# Editing a minibinder against dephospho-CoA kinase

The target is dephospho-CoA kinase from Planctomycetota.

Target sequence: MSLAKKIIGITGEKGKGKTSFVHVLIYLLSINGHSALVINFADYIKQVARECFGRDIGSIHGKLSKKDRELLCQIGDALRDIDPNCLANIVERKIQHTNGFIIVGDVRLEREADVLRKHQGIIVSMESENYNRNEDYLREHLTETEISKIQPNFRIINNGTFADLVTEGKKVLSYFYPRKKWKS

Starting binder sequence: QSSFYPQDLDGDEAAEDAFFRFLFEYYGVDFKDEDFTFEDFLEWLEDFDLNFGITEEEFELLMEYMAEDDD

The two are predicted to dock like this:
Amino acid sequence: MSLAKKIIGITGEKGKGKTSFVHVLIYLLSINGHSALVINFADYIKQVARECFGRDIGSIHGKLSKKDRELLCQIGDALRDIDPNCLANIVERKIQHTNGFIIVGDVRLEREADVLRKHQGIIVSMESENYNRNEDYLREHLTETEISKIQPNFRIINNGTFADLVTEGKKVLSYFYPRKKWKS
Amino acid sequence: QSSFYPQDLDGDEAAEDAFFRFLFEYYGVDFKDEDFTFEDFLEWLEDFDLNFGITEEEFELLMEYMAEDDD
Repeated sequence: MSLAKKIIGITGEKGKGKTSFVHVLIYLLSINGHSALVINFADYIKQVARECFGRDIGSIHGKLSKKDRELLCQIGDALRDIDPNCLANIVERKIQHTNGFIIVGDVRLEREADVLRKHQGIIVSMESENYNRNEDYLREHLTETEISKIQPNFRIINNGTFADLVTEGKKVLSYFYPRKKWKS
Repeated sequence: QSSFYPQDLDGDEAAEDAFFRFLFEYYGVDFKDEDFTFEDFLEWLEDFDLNFGITEEEFELLMEYMAEDDD
């Protein structure tokens, strides 16, 4: 029996190509006749920003402001301080009510990865060559221990090329459909 | 500009152009806006952590590809 839920969690430090790989997966699924539900833990944080603070964050028509990014960080930290399982529980409930491909694009904690594994999901770790900004280094250093604890099923070295990400995407999707020939 | 000759686009380059067309349509980006520049594109890539290493020449070719409007 094939899995009713095909769950792919994406992890890695900021700036390592998580969003690039998520979009490559969406593209590959789309041109091969599949749809996917994309879930980010940040989606629920953005919902708080919109509903509690009147800040509608997440448009792609322009660059996210520094103020908006700071608000999202503050909300996320507060939610996790009150209940460290808050976001993991929300995502698990969503997974329980969804079939098909599910991409979780911002896995950062072992408890989040464990929720996906509980539902036969796989974890993809995005890594990159030597990309690091000074400010990103300081923030990444503080969170590096949590991400490094997550054991992935796939490790992808992102060198910034589309062709390499497509190759890796096909390998990841072939985990769920070993005999399918994926178009790209 | 037409891109139908195979020697004008190899398979990897054509797929990359189709990928970006898909993304712009997915996000509702107005790629026909005359004010949309390479700097805007790079900011868009950075804001969404899309690290594809596109050069300005490749961006200009992509914009020509996307301006091609077949019904």

All structures and binding outcomes described here are computed predictions, not measurements.

## Trial 1: A15L/F22L/F48I/F52W

The A15L/F22L/F48I/F52W variant is predicted to bind the target less tightly than the incumbent, the best design so far, which here is the starting binder. The edits enlarge an alanine in helix 2, make a phenylalanine aliphatic in each of helices 2 and 3, and put a larger ring in the loop that follows. Neither design has a reliable placement on the target, so contacts cannot explain the loss. The edits are dropped.

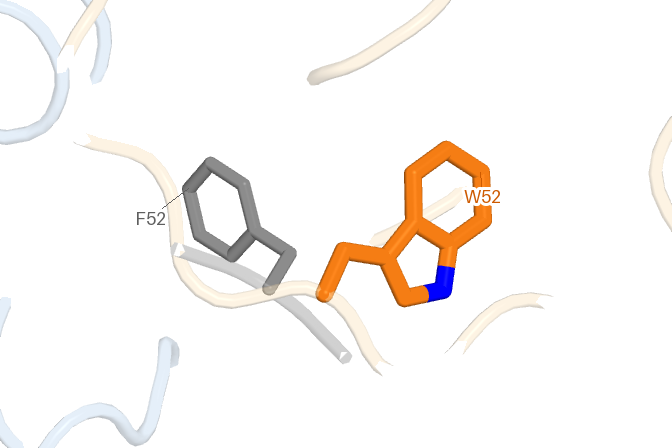
F52W, with the old binder laid onto the new pose, the old side chain gray and the new one orange; target residues, blue in close-ups, are too distant to appear. The close-ups each come from a single predicted structure, whose polar contacts are dashed; the discussion ignores those that don't recur across predictions.

## Trial 2: F19L/Y27R/F48Y

The computed result for F19L/Y27R/F48Y is weaker binding to the target. Binder helix 2 gives up two aromatic rings, one for leucine and one for a charged arginine, while position 48 gains a hydroxyl. Losing nonpolar surface may be costly, but the binding mode remains uncertain. The starting binder stays the incumbent.

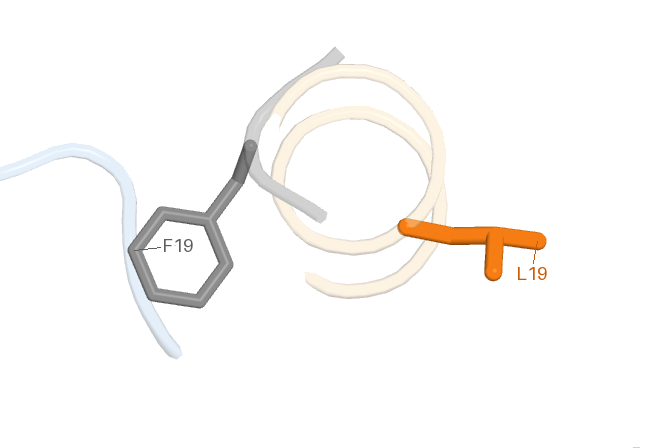
F19L, with the old binder overlaid on the new pose and no target residue near enough to draw.

## Trial 3: F22L/D49A

For the F22L/D49A variant, predicted affinity falls relative to the incumbent. Both binder side chains shrink, removing a ring from helix 2 and a carboxylate from the loop after helix 3. F22L has now appeared in two losing variants, though never alone, and there are no dependable contacts to implicate it. Neither edit is kept.

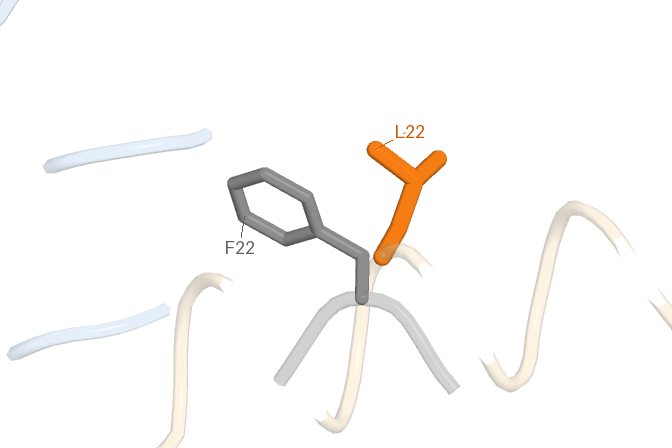
F22L, with the old binder superimposed on the new pose and no target residue in range.

## Trial 4: A15S/F19L/L23F/D49Y

The A15S/F19L/L23F/D49Y edits reduce modelled affinity for the target. In binder helix 2, position 15 becomes polar and a phenyl ring effectively moves one turn, from 19 to 23. The loop exchanges an acid for a tyrosine. The complex is too poorly defined to show which change matters, and the incumbent stands.

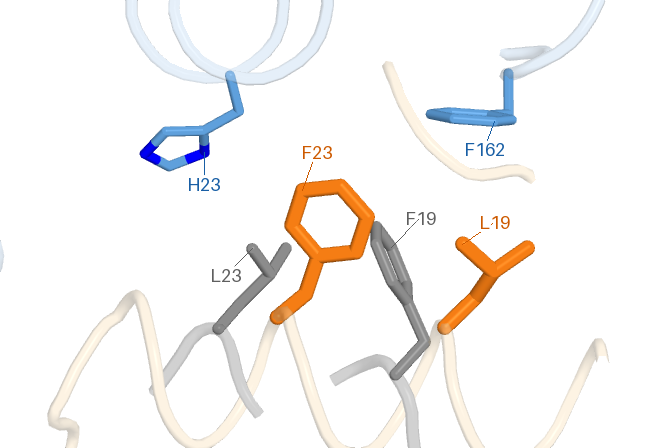
F19L and L23F with target H23 and F162, the old binder laid onto the new pose.

## Trial 5: F19G/E46K

For binding to the target, F19G/E46K is predicted to be harmful. Glycine removes a large hydrophobic side chain from binder helix 2 and generally destabilizes helices, while lysine reverses a charge on helix 3. Either could contribute, but neither design docks convincingly enough to tell. Both edits are discarded.

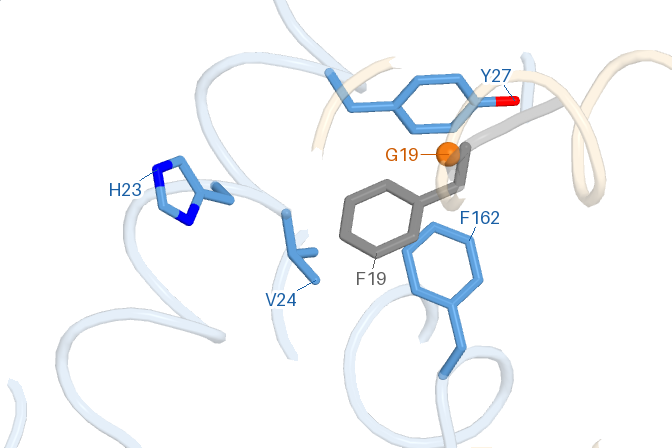
F19G with target H23, V24, Y27 and F162.

## Trial 6: D47Y/D49L/N51D

With D47Y/D49L/N51D, the binder is expected to end up binding worse. Two acids, in helix 3 and the adjoining loop, become larger uncharged residues, and a new acid appears at loop position 51. The added nonpolar surface does not settle the binder onto a definite site, so the cause is unresolved. The starting design is retained.

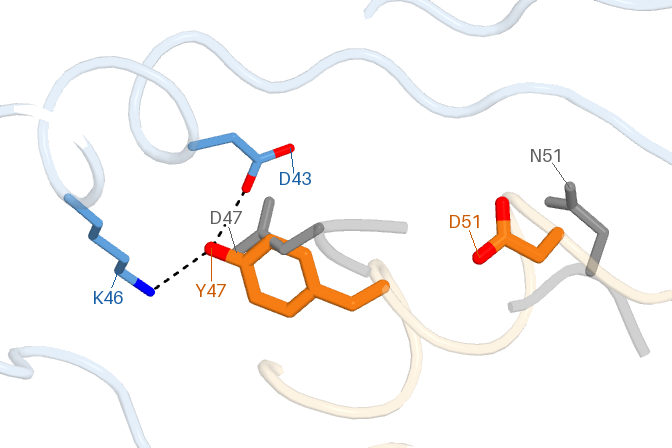
N51D and D47Y with target D43 and K46, the old binder overlaid on the new pose.

## Trial 7: F52R

The modelled complex between the target and the F52R variant is less tight than that of the incumbent. This lone edit replaces a hydrophobic ring in the binder's loop with a flexible cation. No trustworthy contacts are available, but the result suggests that the position suits phenylalanine better than a charged residue. F52 stays.

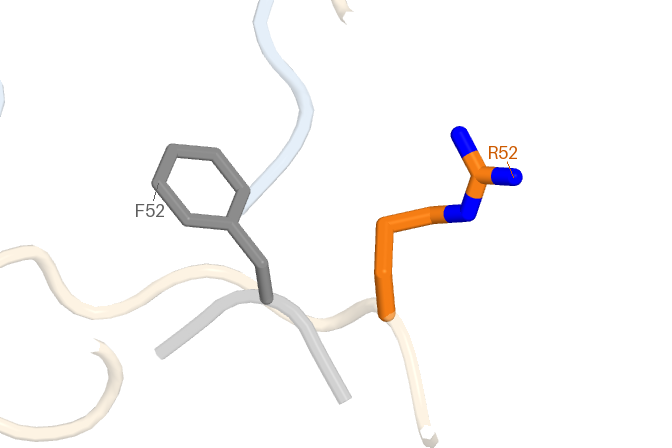
F52R, with the old binder laid onto the new pose and no target residue close enough to show.

## Trial 8: F19I/D47Q/D49K/F52Y

Computation gives weaker binding for F19I/D47Q/D49K/F52Y. Binder helix 2 receives a β-branched residue, the end of helix 3 and its loop become less negative, and the ring at 52 gains a hydroxyl. Placement on the target is still doubtful. Every variant lacking binder F19 has fared worse, although always with other edits present. This set is also dropped.

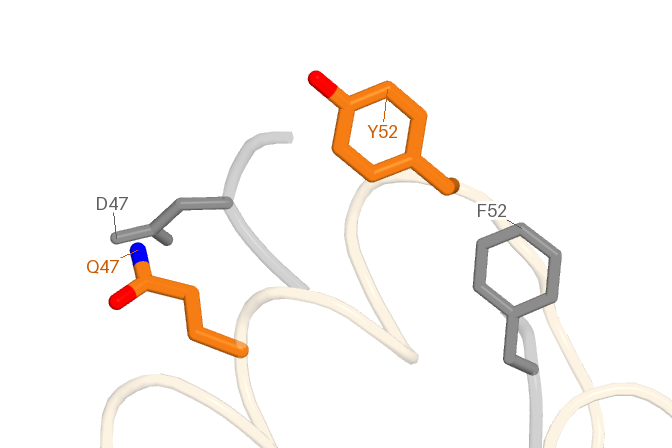
F52Y and D47Q, with the old binder superimposed on the new pose and no target residue within drawing distance.

## Trial 9: F22Y/D49R

For the F22Y/D49R variant, computed affinity falls below the incumbent's. Binder position 22 keeps its ring and acquires a polar tip, while loop position 49 switches from negative to positive. Without a credible binding geometry, the two effects cannot be interpreted structurally. The incumbent is unchanged.

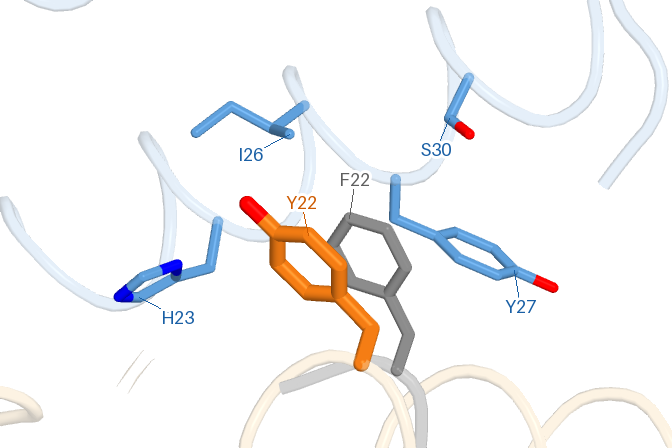
F22Y with target H23, I26, Y27 and S30.

## Trial 10: E16M/F22W

The E16M/F22W edits enhance predicted affinity for the target. Where the starting binder has no dependable contacts, this variant adopts a defined position, with both new side chains of helix 2 at the interface. Binder M16 rests against target F162, and binder W22 lies against I26 and Y27 on a target helix.

The chemistry fits at both sites. Methionine offers a flexible, nonpolar partner to a phenyl ring, whereas glutamate would have to shed water to sit there. Tryptophan offers a broader face than the phenylalanine, leucine or tyrosine previously placed at 22, which may help it span two target side chains. Neither edit is tested alone, so the gain belongs to the pair. This variant becomes the incumbent.

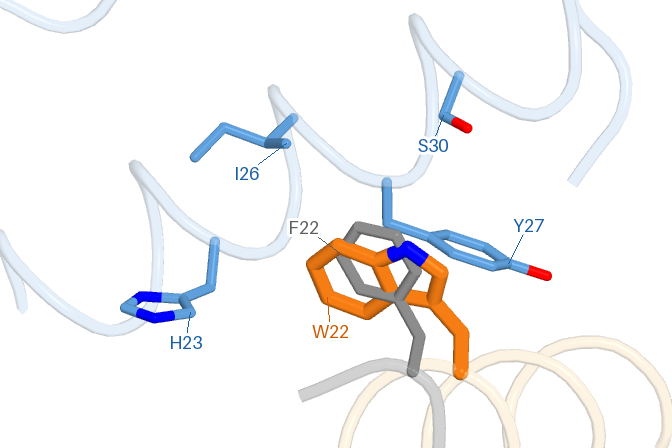
F22W with target H23, I26, Y27 and S30.

## Trial 11: D8G/F48N/N51I/G53N

For binding to the target, D8G/F48N/N51I/G53N is predicted to be highly beneficial. In the binder's loop, N51 previously offered a backbone hydrogen bond to target S20. I51 keeps that bond and also nestles against the target loop G15, K16 and G17, where glycines leave room for a branched side chain to approach the main chain.

Binder G53 had a backbone-to-backbone hydrogen bond with target G160. N53 instead hydrogen-bonds to the backbone of both N158 and G160 and rests on G160. An amide, able to donate and accept, is well suited to exposed peptide groups.

Binder position 48 remains peripheral: phenylalanine grazes target T19 and G62, and asparagine grazes these along with I60 and H61. Position 8 has no persistent contact in either form. Elsewhere, binder F20 gains packing against target F162, while binder D49 loses its hydrogen bond to T19 and binder L50 leaves S20 and H23. The new loop contacts plausibly outweigh these losses, though no edit is isolated. All four are carried forward.

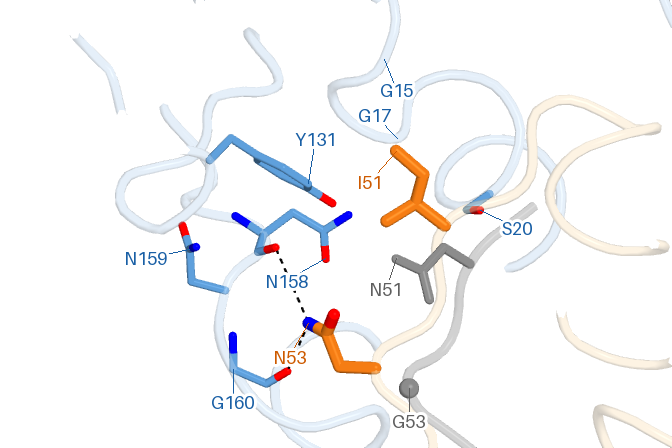
N51I and G53N with target G15, G17, S20, Y131, N158, N159 and G160.

## Trial 12: M16W

With M16W, the binder ends up binding worse in the prediction. Tryptophan contacts target F162 just as methionine does, but the neighbouring contacts shift. Binder A14 now meets F162, and binder N53 gains a backbone-to-backbone hydrogen bond with G160. Against this, binder D12, A15 and F20 lose their packing with target A163, S184 and F162, respectively.

A reasonable inference is that the rigid indole changes how helix 2 sits, where the slimmer methionine can adapt. A larger side chain can keep its own partner while costing its neighbours theirs. M16 is retained.

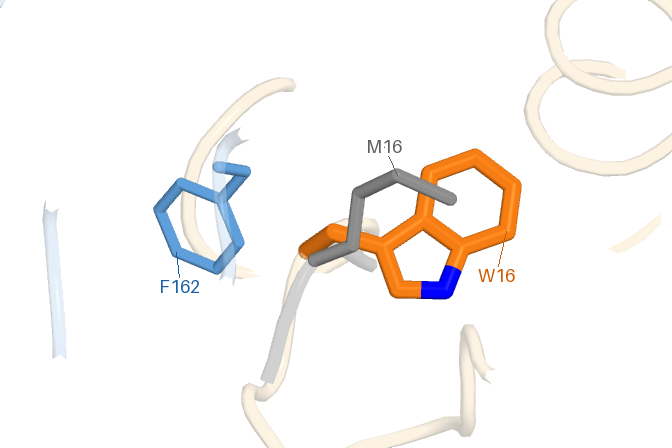
M16W with target F162.

## Trial 13: P6D/F38Y/M66L

The P6D/F38Y/M66L variant is predicted to form a tighter complex than the incumbent. These positions lie in binder helices 1, 3 and 4, and none touches the target consistently before or after. Binder E46 even loses its packing and salt bridge with target K63, so the contacts do not explain the gain. An effect on the binder's own fold, such as relieving helix 1 of a proline, is possible but untested. The three edits pass into the new incumbent.

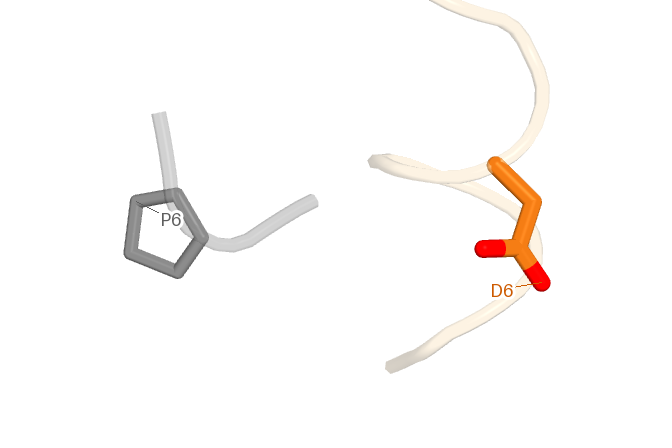
P6D, with the old binder overlaid on the new pose and no target residue near enough to appear.

## Trial 14: D47N

The computed result for D47N is essentially unaltered binding. In binder helix 3, D47 packs against target K63 and forms both a salt bridge and a backbone-to-backbone hydrogen bond with it. The similarly shaped but neutral N47 keeps the backbone bond and packs against target G62 instead. Meanwhile, binder E46 regains its salt bridge to K63, and binder Y27 meets target H61.

The charge at 47 therefore seems dispensable, perhaps because a neighbouring acid can take over. With no clear gain, the incumbent keeps D47.

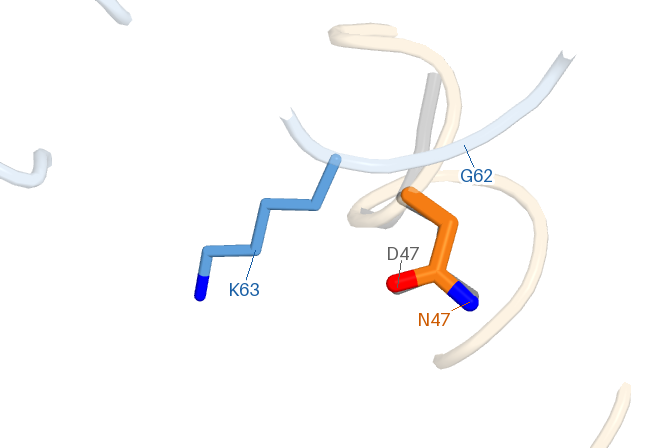
D47N with target G62 and K63.

## Trial 15: M16K/D47S/L50I

For the M16K/D47S/L50I variant, predicted affinity falls far below the incumbent's. Binder K16 still lies against target F162, but brings a charge to a nonpolar contact. Binder S47 has no lasting hold on the target, losing even the backbone bond to K63 that aspartate and asparagine share. In the binder's loop, L50 had packed against target T19, whereas the β-branched I50 only brushes H23.

Binder F20 also leaves F162, and binder N53 loses its hydrogen bond to the G160 backbone. The large drop probably reflects damage at several sites and cannot be assigned to one edit. None is kept.

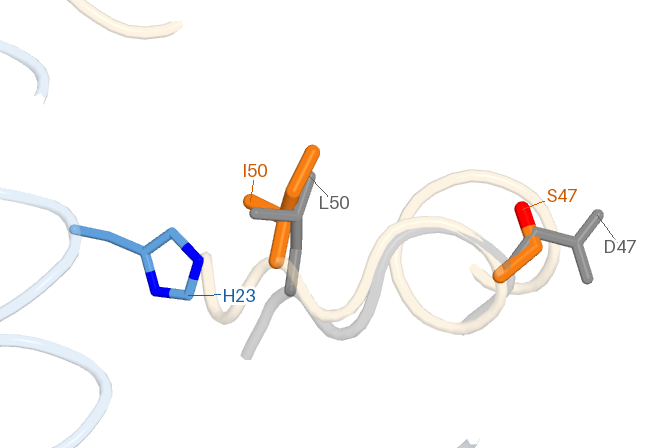
D47S and L50I with target H23, the old binder laid onto the new pose.

## Trial 16: Y26L

The Y26L substitution enhances modelled affinity for the target. In binder helix 2, Y26 packs against target H23, while the smaller L26 makes only glancing contact with H23 and I60. The gain thus comes with less direct packing, and contacts alone do not account for it. Leucine may ease crowding around H23 or stabilize the helix, a conformation it favors more than tyrosine does. The edit is kept.

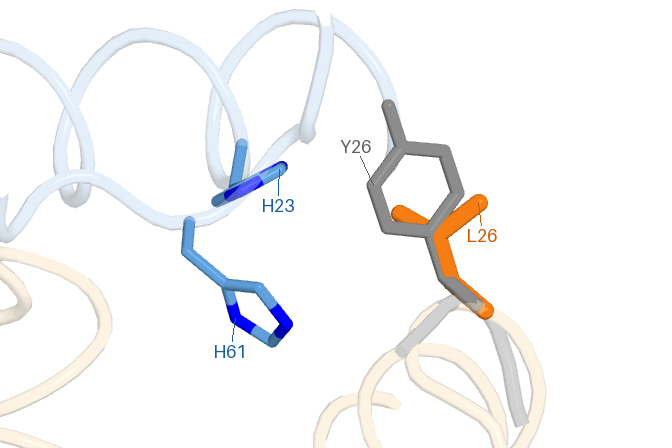
Y26L with target H23 and H61.

## The final design and what the target wants

The best design is the variant from trial 16, which carries P6D/D8G/E16M/F22W/Y26L/F38Y/F48N/N51I/G53N/M66L. It is predicted to bind far better than the starting binder, through a confidently modelled interface.

Final binder sequence: QSSFYDQGLDGDEAAMDAFFRWLFELYGVDFKDEDFTYEDFLEWLEDNDLIFNITEEEFELLMEYLAEDDD

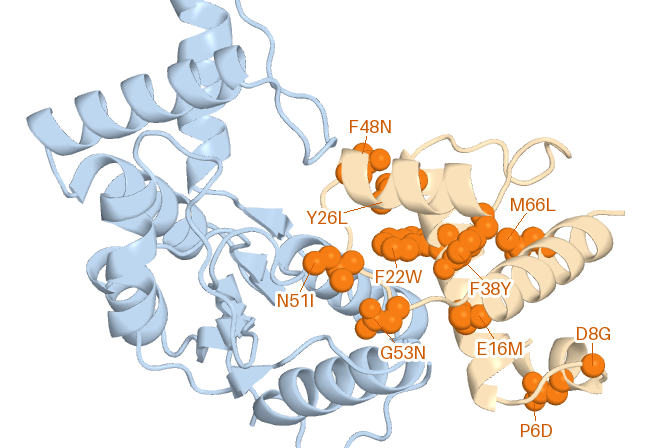
The whole final complex, with the target pale blue, the binder pale orange and side chains that differ from the start as orange spheres.

The predictions favor a largely hydrophobic face on binder helix 2. At its centre, F19 reaches target H23, V24, Y27 and F162. A flexible, nonpolar M16 and an aromatic F20 also cover target F162, and the broad W22 spans target H23, I26 and Y27. Binder L23 and Y27 flank target H23, with the tyrosine hydrogen-bonding to it and touching target I60. Binder D12 and A15 extend this face to target A163 and S184, while leucine is preferred to tyrosine at binder position 26.

They also favor a binder loop that combines packing with backbone recognition. L50 meets target T19, and F52 meets target S20, F162 and L165. An aliphatic I51 lies along target G15 to G17, with backbone hydrogen bonds to S20 and N158, and the amide of N53 engages the backbone of target N158 and G160. At binder position 47, aspartate and asparagine serve about equally, and the backbone bond to target K63 is the contact that persists in the final design.

The predictions disfavor tryptophan at binder position 16 and arginine at 52, each tested alone. Less certainly, because the edits came in groups, they argue against replacing F19 and against the combination of lysine at 16, serine at 47 and isoleucine at 50.